# Tuning a minibinder against phosphoribosylglycinamide formyltransferase

The target is a bacterial protein annotated as phosphoribosylglycinamide formyltransferase, possibly one domain of it. The site is mostly helical, with a small hydrophobic patch, a cluster of acidic side chains and the end of the chain nearby.

Target sequence: MSHPIMFTDDDLGLGELRELVAALPGTSEVVAWGRPTFRVGLATKKIFALYGGGAKGEGAGPKHRAYPHSLLVKPDEIERRALLADKRFYLPAYYGPSGWVGLDLTAAPVDWTEVAELLEDSYRLIAPKTLIAELDKRKG

Starting binder, 78 residues: FSDGTLFILSIMTDEERRILLELLAAALREYDILAEQLATGSASDPETLARYPRYRQAKREARQLAAMVQRRWKRENQ

This is the structural model for those sequences.
Amino acid sequence: MSHPIMFTDDDLGLGELRELVAALPGTSEVVAWGRPTFRVGLATKKIFALYGGGAKGEGAGPKHRAYPHSLLVKPDEIERRALLADKRFYLPAYYGPSGWVGLDLTAAPVDWTEVAELLEDSYRLIAPKTLIAELDKRKG
Amino acid sequence: FSDGTLFILSIMTDEERRILLELLAAALREYDILAEQLATGSASDPETLARYPRYRQAKREARQLAAMVQRRWKRENQ
């Protein structure tokens, strides 16, 4: 184990996220960097969501601000600016330059319909087309 | 009995199909308009950000209608 575990199974929103992720075809959970990562694809196992993150500090302050109870996802590009204007969202370190956003689950009561949509949007950007087709069959 | 009942309930009339396709087309037009406004608007413009909830609703509705059309098309062709 190259990183200490940074979460517990009863962390805020993690159980709900696991249920939402389990409803998406071809997903798995892999601990990386001490955090749950949610992945899609049997061979590629590409990350489409993470639980827990941080933002880079600015100036001489701390290098990172921690958001241990947050969801990282990749939104549609045109939505990114609007999401980041909402104070529940933050620009994550490492993933921010690639278009990802973090949702701080402690900032307000969680809207689980919104979270499910953000997860599906990220999944659709990253998953192979065969799994997206499987998802579309299930939405009947 | 339940399989036959479900099959009958799932068969679209020509009028129901036409209405569903019209609803999908209208939802896609609204989604496209709101997406363009979001894509071209300034992040500092309060009106651009105020349209985001409508954009999400339009996206949700278009996705839901498209899934309904796709599901019913598959039933009719199986």

All structures and changes in binding here are computed, with none measured experimentally. Each trial mutates the best binder so far, called the reference. Mutated residues always belong to the binder, and the partners they contact belong to the target.

## Trial 1: Positions 35 and 71

We start with glutamate in place of both Ala35, which grazes target Ile78, and Arg71, which rests against Gly140. Computationally, this binder compares very unfavorably with the starting design, which remains the reference.

No reliable pose emerges. Extra negative charge may suit this acidic site poorly, but the two mutations cannot be separated.

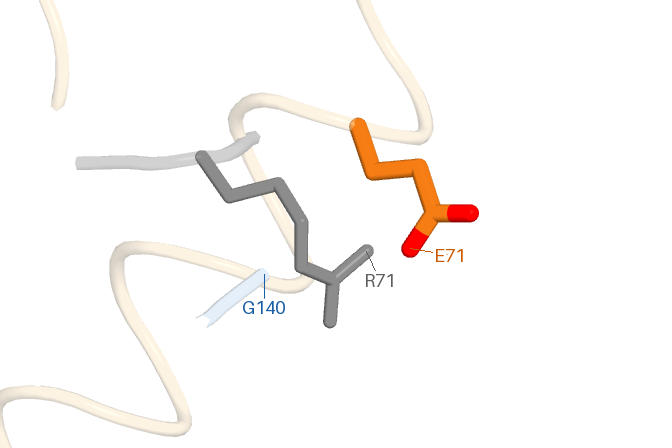
Glutamate in place of Arg71, overlaid on the earlier pose near target Gly140, with the old side chain gray, the new one orange and the target blue. Here and below, any dashes link polar atoms that lie close in one sampled model; the text follows the consensus of the predictions, so the two can differ.

## Trial 2: Position 65

Phenylalanine goes in place of Leu65, a helix 3 residue with no lasting target contact. Against the reference, the variant is predicted to bind tighter, and it takes over.

Phe65 makes no steady contact either, but the pose shifts. Binder Phe7, Ile8 and Tyr31 now meet target Lys137, Asp136 and Asp76 respectively, while binder Leu38 and Ala39 give up contacts. The larger ring probably acts indirectly, through the packing of the binder's helices.

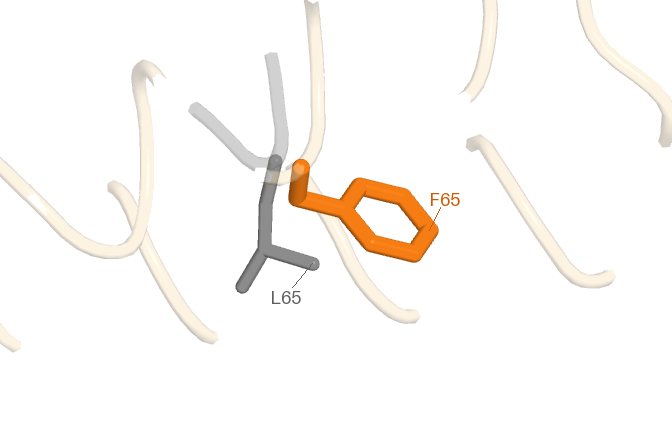
Phenylalanine in place of Leu65, with no target residue near enough to draw.

## Trial 3: Positions 4 and 52

Histidine goes in place of Gly4, which skims target Ala133 and Asp136, and arginine in place of Tyr52, which lies against Glu79, Ala82 and Leu83. Predicted verdict: a large loss, so neither is kept.

The complex cannot be modelled with confidence. Losing the tyrosine's packing may hurt in this background, though that is only a guess.

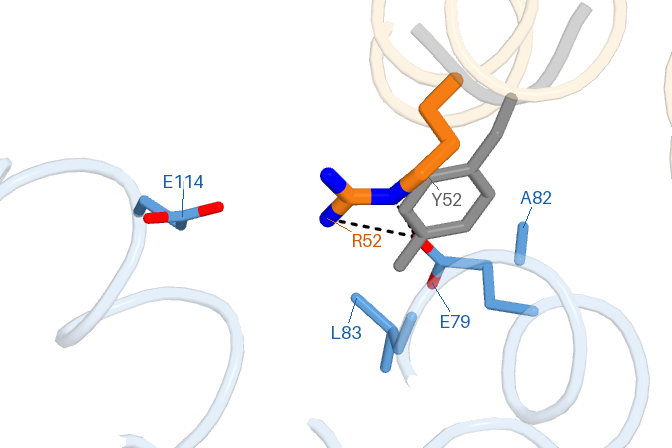
Arginine in place of Tyr52, with target Glu79, Ala82, Leu83 and Glu114.

## Trial 4: Positions 4 and 48

Histidine in place of Gly4 returns, now with isoleucine in place of Thr48, which has no steady partner. In the computation, this binder compares favorably with the reference, and both mutations carry forward.

His4 packs against target Ala133, Asp136 and Lys137, and Ile48 covers Ala82 and Ala85. Binder Asp45 and Leu49 also gain contacts, while Phe7 and Ile8 lose theirs. Isoleucine plausibly suits the small nonpolar alanines, but either mutation could drive the gain.

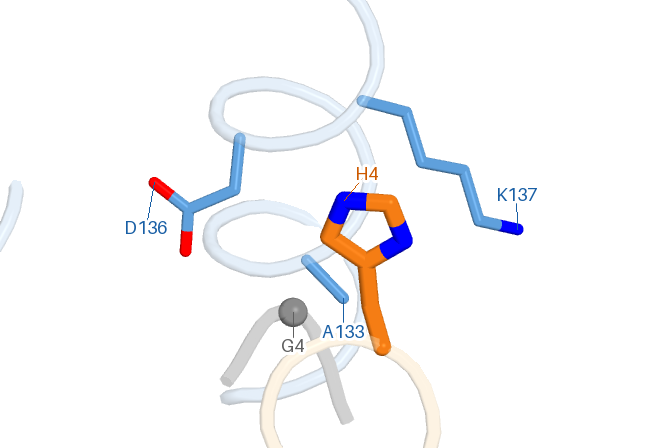
Histidine in place of Gly4, with target Ala133, Asp136 and Lys137.

## Trial 5: Positions 4, 32, 52 and 70

This trial puts phenylalanine in place of His4, glutamate in place of Asp32, glycine in place of Tyr52 and asparagine in place of Gln70. His4 has the contacts just described, and Asp32 has no steady ones. Tyr52 hydrogen-bonds to target Glu79, and Gln70 to the Asp136 backbone. The variant is predicted to bind far more weakly than the reference and is dropped.

There is no trustworthy pose. Gly52 is a reasonable suspect, since glycine removes an interface side chain and tends to destabilize helices.

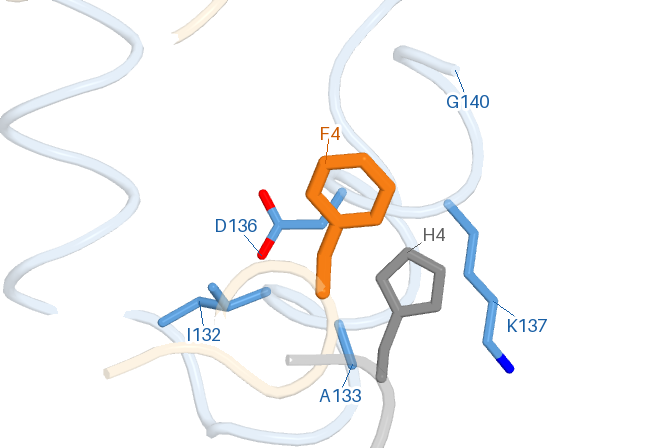
Phenylalanine in place of His4, overlaid on the earlier pose near target Ala133, Asp136 and Lys137.

## Trial 6: Positions 4, 49 and 63

Phenylalanine in place of His4 now comes with tyrosine in place of Leu49 and lysine in place of Arg63. Leu49 touches target Ala85 and Asp86, while Arg63 pairs with Asp121 close to the positive Arg124. Computed verdict: a large loss, and the reference stands.

Phe4 keeps only Asp136, and Tyr49 only Asp86. Lys63 pairs with Glu120 but sits near another positive residue, Lys139. Binder Gln70 and Lys74 also lose hydrogen bonds to the target backbone, so the damage may be spread over several places.

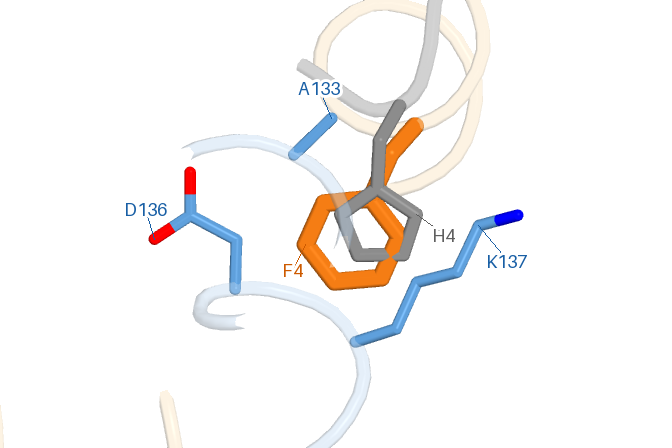
Phenylalanine in place of His4, with target Ala133, Asp136 and Lys137.

## Trial 7: Position 49

Isoleucine goes in place of Leu49, which sits against target Ala85 and Asp86. Computationally, this design binds comparably to the reference, which stays unchanged.

Ile49 touches the same residues, suggesting that this spot accepts either branching pattern in an aliphatic side chain of this size.

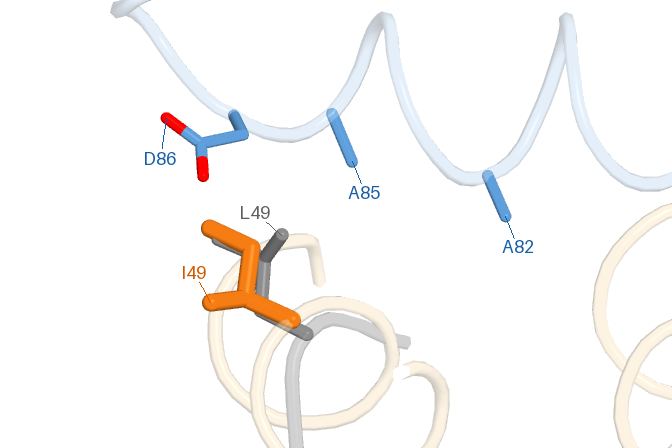
Isoleucine in place of Leu49, with target Ala82, Ala85 and Asp86.

## Trial 8: Positions 32, 49 and 63

Isoleucine in place of Leu49 is joined by glutamate in place of both Asp32, which lacks a steady partner, and Arg63, which bridges to target Asp121 near Arg124. Versus the reference, the variant is expected to bind tighter, and all three mutations are kept.

Ile49 keeps leucine's contacts, and neither glutamate settles on the target. Binder Tyr55 gains a hydrogen bond to Glu79, and binder Gln70 one to the Lys139 backbone, although binder Lys59 loses its salt bridge to Glu79. Since Ile49 alone is neutral, one or both glutamates probably matter, perhaps because removing Arg63 relieves repulsion from target Arg124.

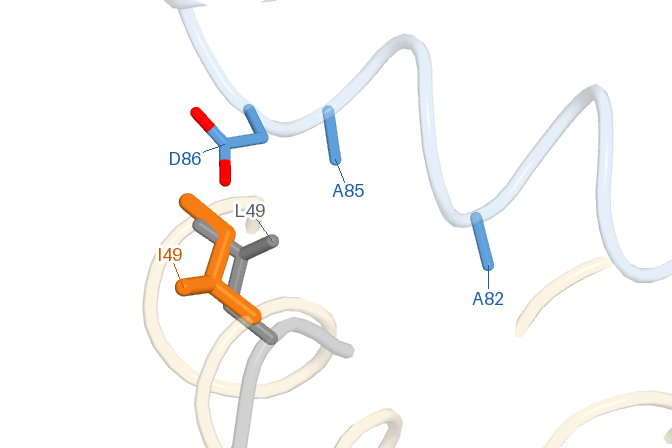
Isoleucine in place of Leu49, beside target Ala82, Ala85 and Asp86.

## Trial 9: Positions 44 and 52

Threonine goes in place of Ser44, a loop residue without steady contacts, and arginine in place of Tyr52, which hydrogen-bonds to target Glu79 and leans on Ala82 and Leu83. Predicted verdict: a large loss, and both are discarded.

No dependable pose is available to explain it. The result echoes trial 3, but neither trial tests Arg52 alone.

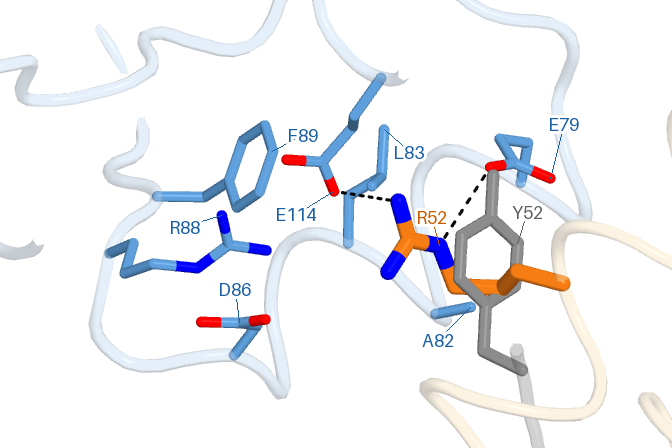
Arginine in place of Tyr52, with target residues including Glu79, Ala82, Leu83 and Glu114.

## Trial 10: Positions 31, 34 and 70

Here we have arginine in place of Tyr31, glycine in place of Leu34 and lysine in place of Gln70. Tyr31 hydrogen-bonds to target Asp76 and touches Ile78, Leu34 covers Ile78 and Ala82, and Gln70 bonds to the backbone of Asp136 and Lys139. Modelled binding compares very unfavorably with the reference, which holds.

The binder's placement becomes uncertain. Stripping hydrophobic cover from Ile78 while putting glycine into helix 2 is a plausible cause.

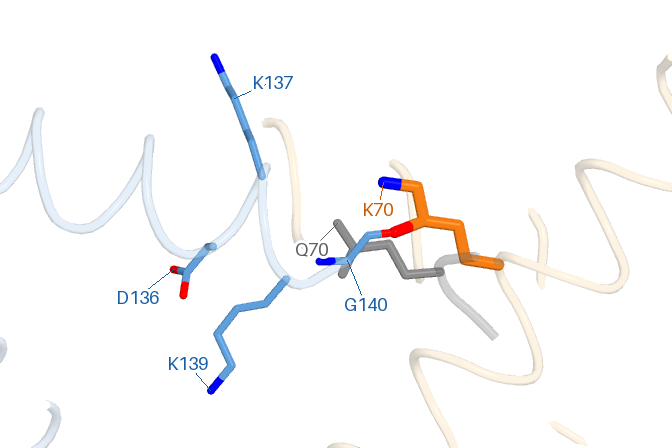
Lysine in place of Gln70, with target Asp136, Lys137, Lys139 and Gly140.

## Trial 11: Positions 20, 46, 52 and 57

The mutations are phenylalanine in place of Leu20, alanine in place of Pro46, arginine in place of Tyr52 and glutamate in place of Gln57. Only Tyr52 steadily engages the target, at Glu79, Ala82 and Leu83. The variant is predicted to bind tighter than the reference and replaces it.

Arg52 forms a salt bridge with Glu79 and still touches Leu83, while the other three stay off the interface. Arginine also appears here in two heavy losses, so the salt bridge cannot be the whole explanation. The accompanying mutations may help the fold accommodate it, but the contacts do not show how.

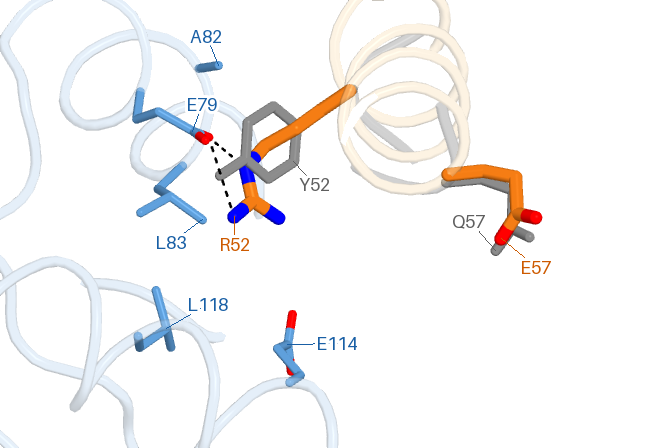
Arginine in place of Tyr52 and glutamate in place of Gln57, with target residues including Glu79, Leu83 and Glu114.

## Trial 12: Positions 52, 55 and 70

Histidine goes in place of Arg52, leucine in place of Tyr55 and arginine in place of Gln70. Arg52 and Tyr55 both contact target Glu79, and Gln70 holds the backbone of Asp136 and Lys139. Computed verdict: a large loss, so nothing carries forward.

In a shifted pose, His52 hydrogen-bonds to Glu79, Leu55 still touches it, and Arg70 merely rests on Gly140. Giving up both the salt bridge and the backbone hydrogen bonds probably contributes.

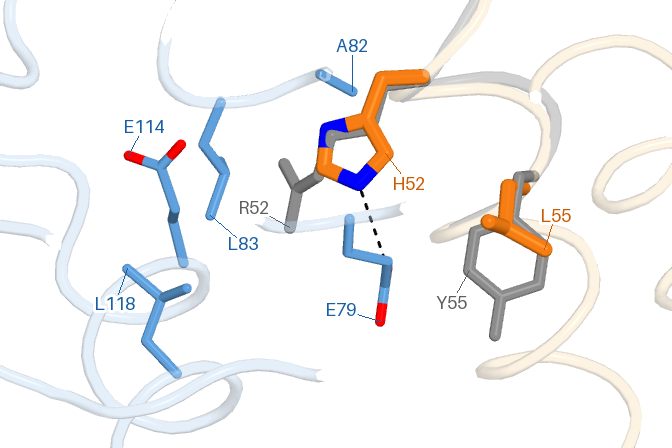
Histidine in place of Arg52 and leucine in place of Tyr55, with target residues including Glu79, Ala82 and Leu83.

## Trial 13: Positions 39, 45 and 55

This variant has glutamine in place of Ala39, serine in place of Asp45 and asparagine in place of Tyr55. Ala39 brushes target Arg81, Asp45 lies against Ala85, and Tyr55 against Glu79. Computationally, it binds far less favorably than the reference and is set aside.

Gln39 adds little, Ser45 hardly reaches Ala85, and Asn55 loses contact. Binder Arg52 gains a salt bridge to Glu114, but binder Arg56 loses Glu79 and Gln70 loses its backbone bonds. The shorter side chains may leave the interface less well supported.

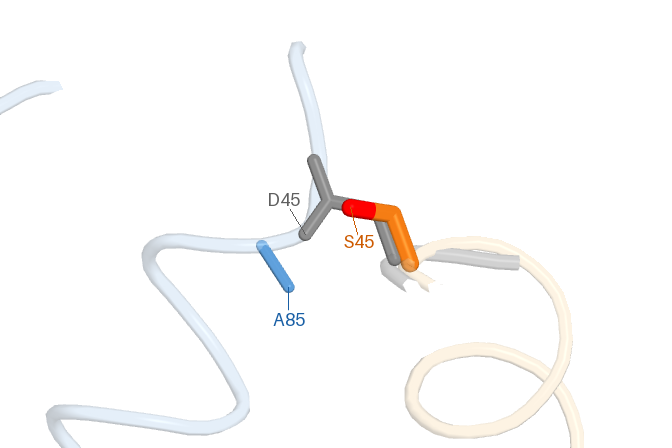
Serine in place of Asp45, with target Ala85.

## Trial 14: Positions 34, 38, 49 and 56

Lysine goes in place of Leu34, isoleucine in place of Leu38, and glutamine in place of both Ile49 and Arg56. The leucines cover target Ile78 and Ala82, Ile49 meets Ala85 and Asp86, and Arg56 bridges Glu79, Glu117 and Asp121. Against the reference, predicted binding is much weaker, and the variant is dropped.

No convincing pose results. The mutations probably disrupt both hydrophobic packing and charge pairing, in unknown proportions.

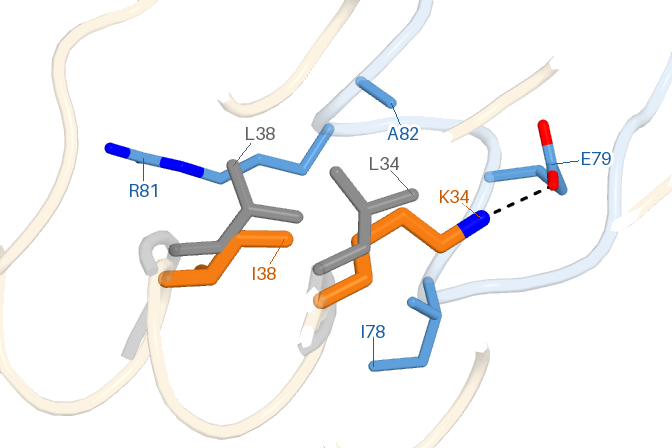
Lysine in place of Leu34 and isoleucine in place of Leu38, with target Ile78, Glu79, Arg81 and Ala82.

## Trial 15: Positions 56 and 60

Tyrosine goes in place of Arg56, amid that acidic cluster, and lysine in place of Arg60, which pairs with target Glu117. Predicted verdict: a large loss, leaving the reference unchanged.

Tyr56 packs against the cluster and hydrogen-bonds to Asp121, but cannot offset its charge. Lys60 switches to Asp121, near the positive Arg124, and binder Gln70 loses its backbone bonds. Poorer charge matching is a likely reason.

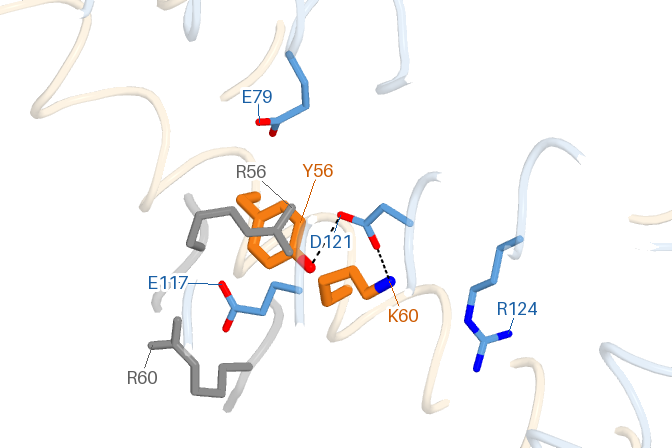
Tyrosine in place of Arg56 and lysine in place of Arg60, with target Glu79, Glu117, Asp121 and Arg124.

## Trial 16: Positions 31 and 56

Tryptophan goes in place of Tyr31, which contacts target Asp76 and Ile78, and leucine in place of Arg56, the partner of Glu79, Glu117 and Asp121. In the computation, this binder compares very unfavorably with the reference and is not kept.

Its pose is unresolved. Leucine cannot form salt bridges, and every variant lacking Arg56 fares badly, though always alongside other mutations. Losing the Tyr31 hydroxyl may also count.

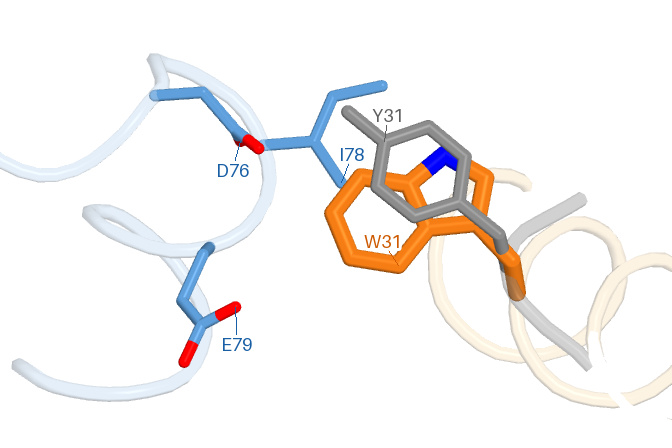
Tryptophan in place of Tyr31, with target Asp76, Ile78 and Glu79.

## What this target wants from a binder

The best design comes from trial 11 and is predicted to bind far better than the start. It carries His4, Phe20, Glu32, Ala46, Ile48, Ile49, Arg52, Glu57, Glu63 and Phe65.

Final sequence: FSDHTLFILSIMTDEERRIFLELLAAALREYEILAEQLATGSASDAEIIARRPRYREAKREAEQFAAMVQRRWKRENQ

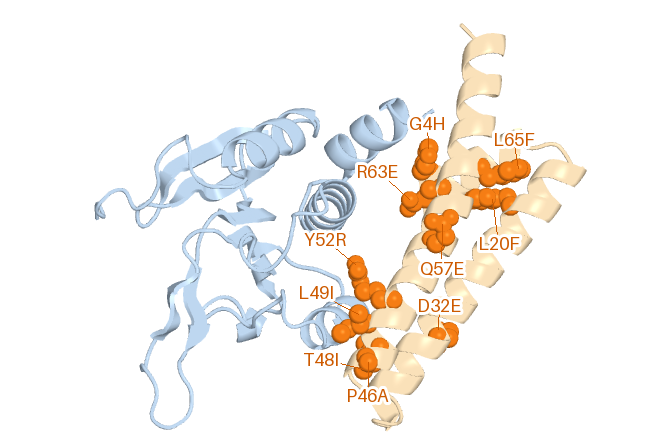
The final complex, with the target pale blue, the binder pale orange and side chains that differ from the start as orange spheres.

The predictions favor aliphatic side chains at binder positions 34, 38, 48 and 49, covering target Ile78, Ala82 and Ala85, with binder Tyr31 and Tyr55 nearby. They favor positive charge from binder Arg52, Arg56, Lys59 and Arg60 facing target Glu79, Glu117 and Asp121, although Arg52 depends on its background. At the end of the target chain, binder His4 supplies packing, while binder Gln70 and Lys74 donate hydrogen bonds to the backbone.

They disfavor variants that remove the charge at 56, shrink Tyr55, replace Gln70, put phenylalanine at 4, or put glycine or lysine at 34. Positive charge near target Arg124 also looks unhelpful. Most of these lessons rest on combined mutations, while the one isolated gain, Phe65, suggests that positions outside the interface deserve attention too.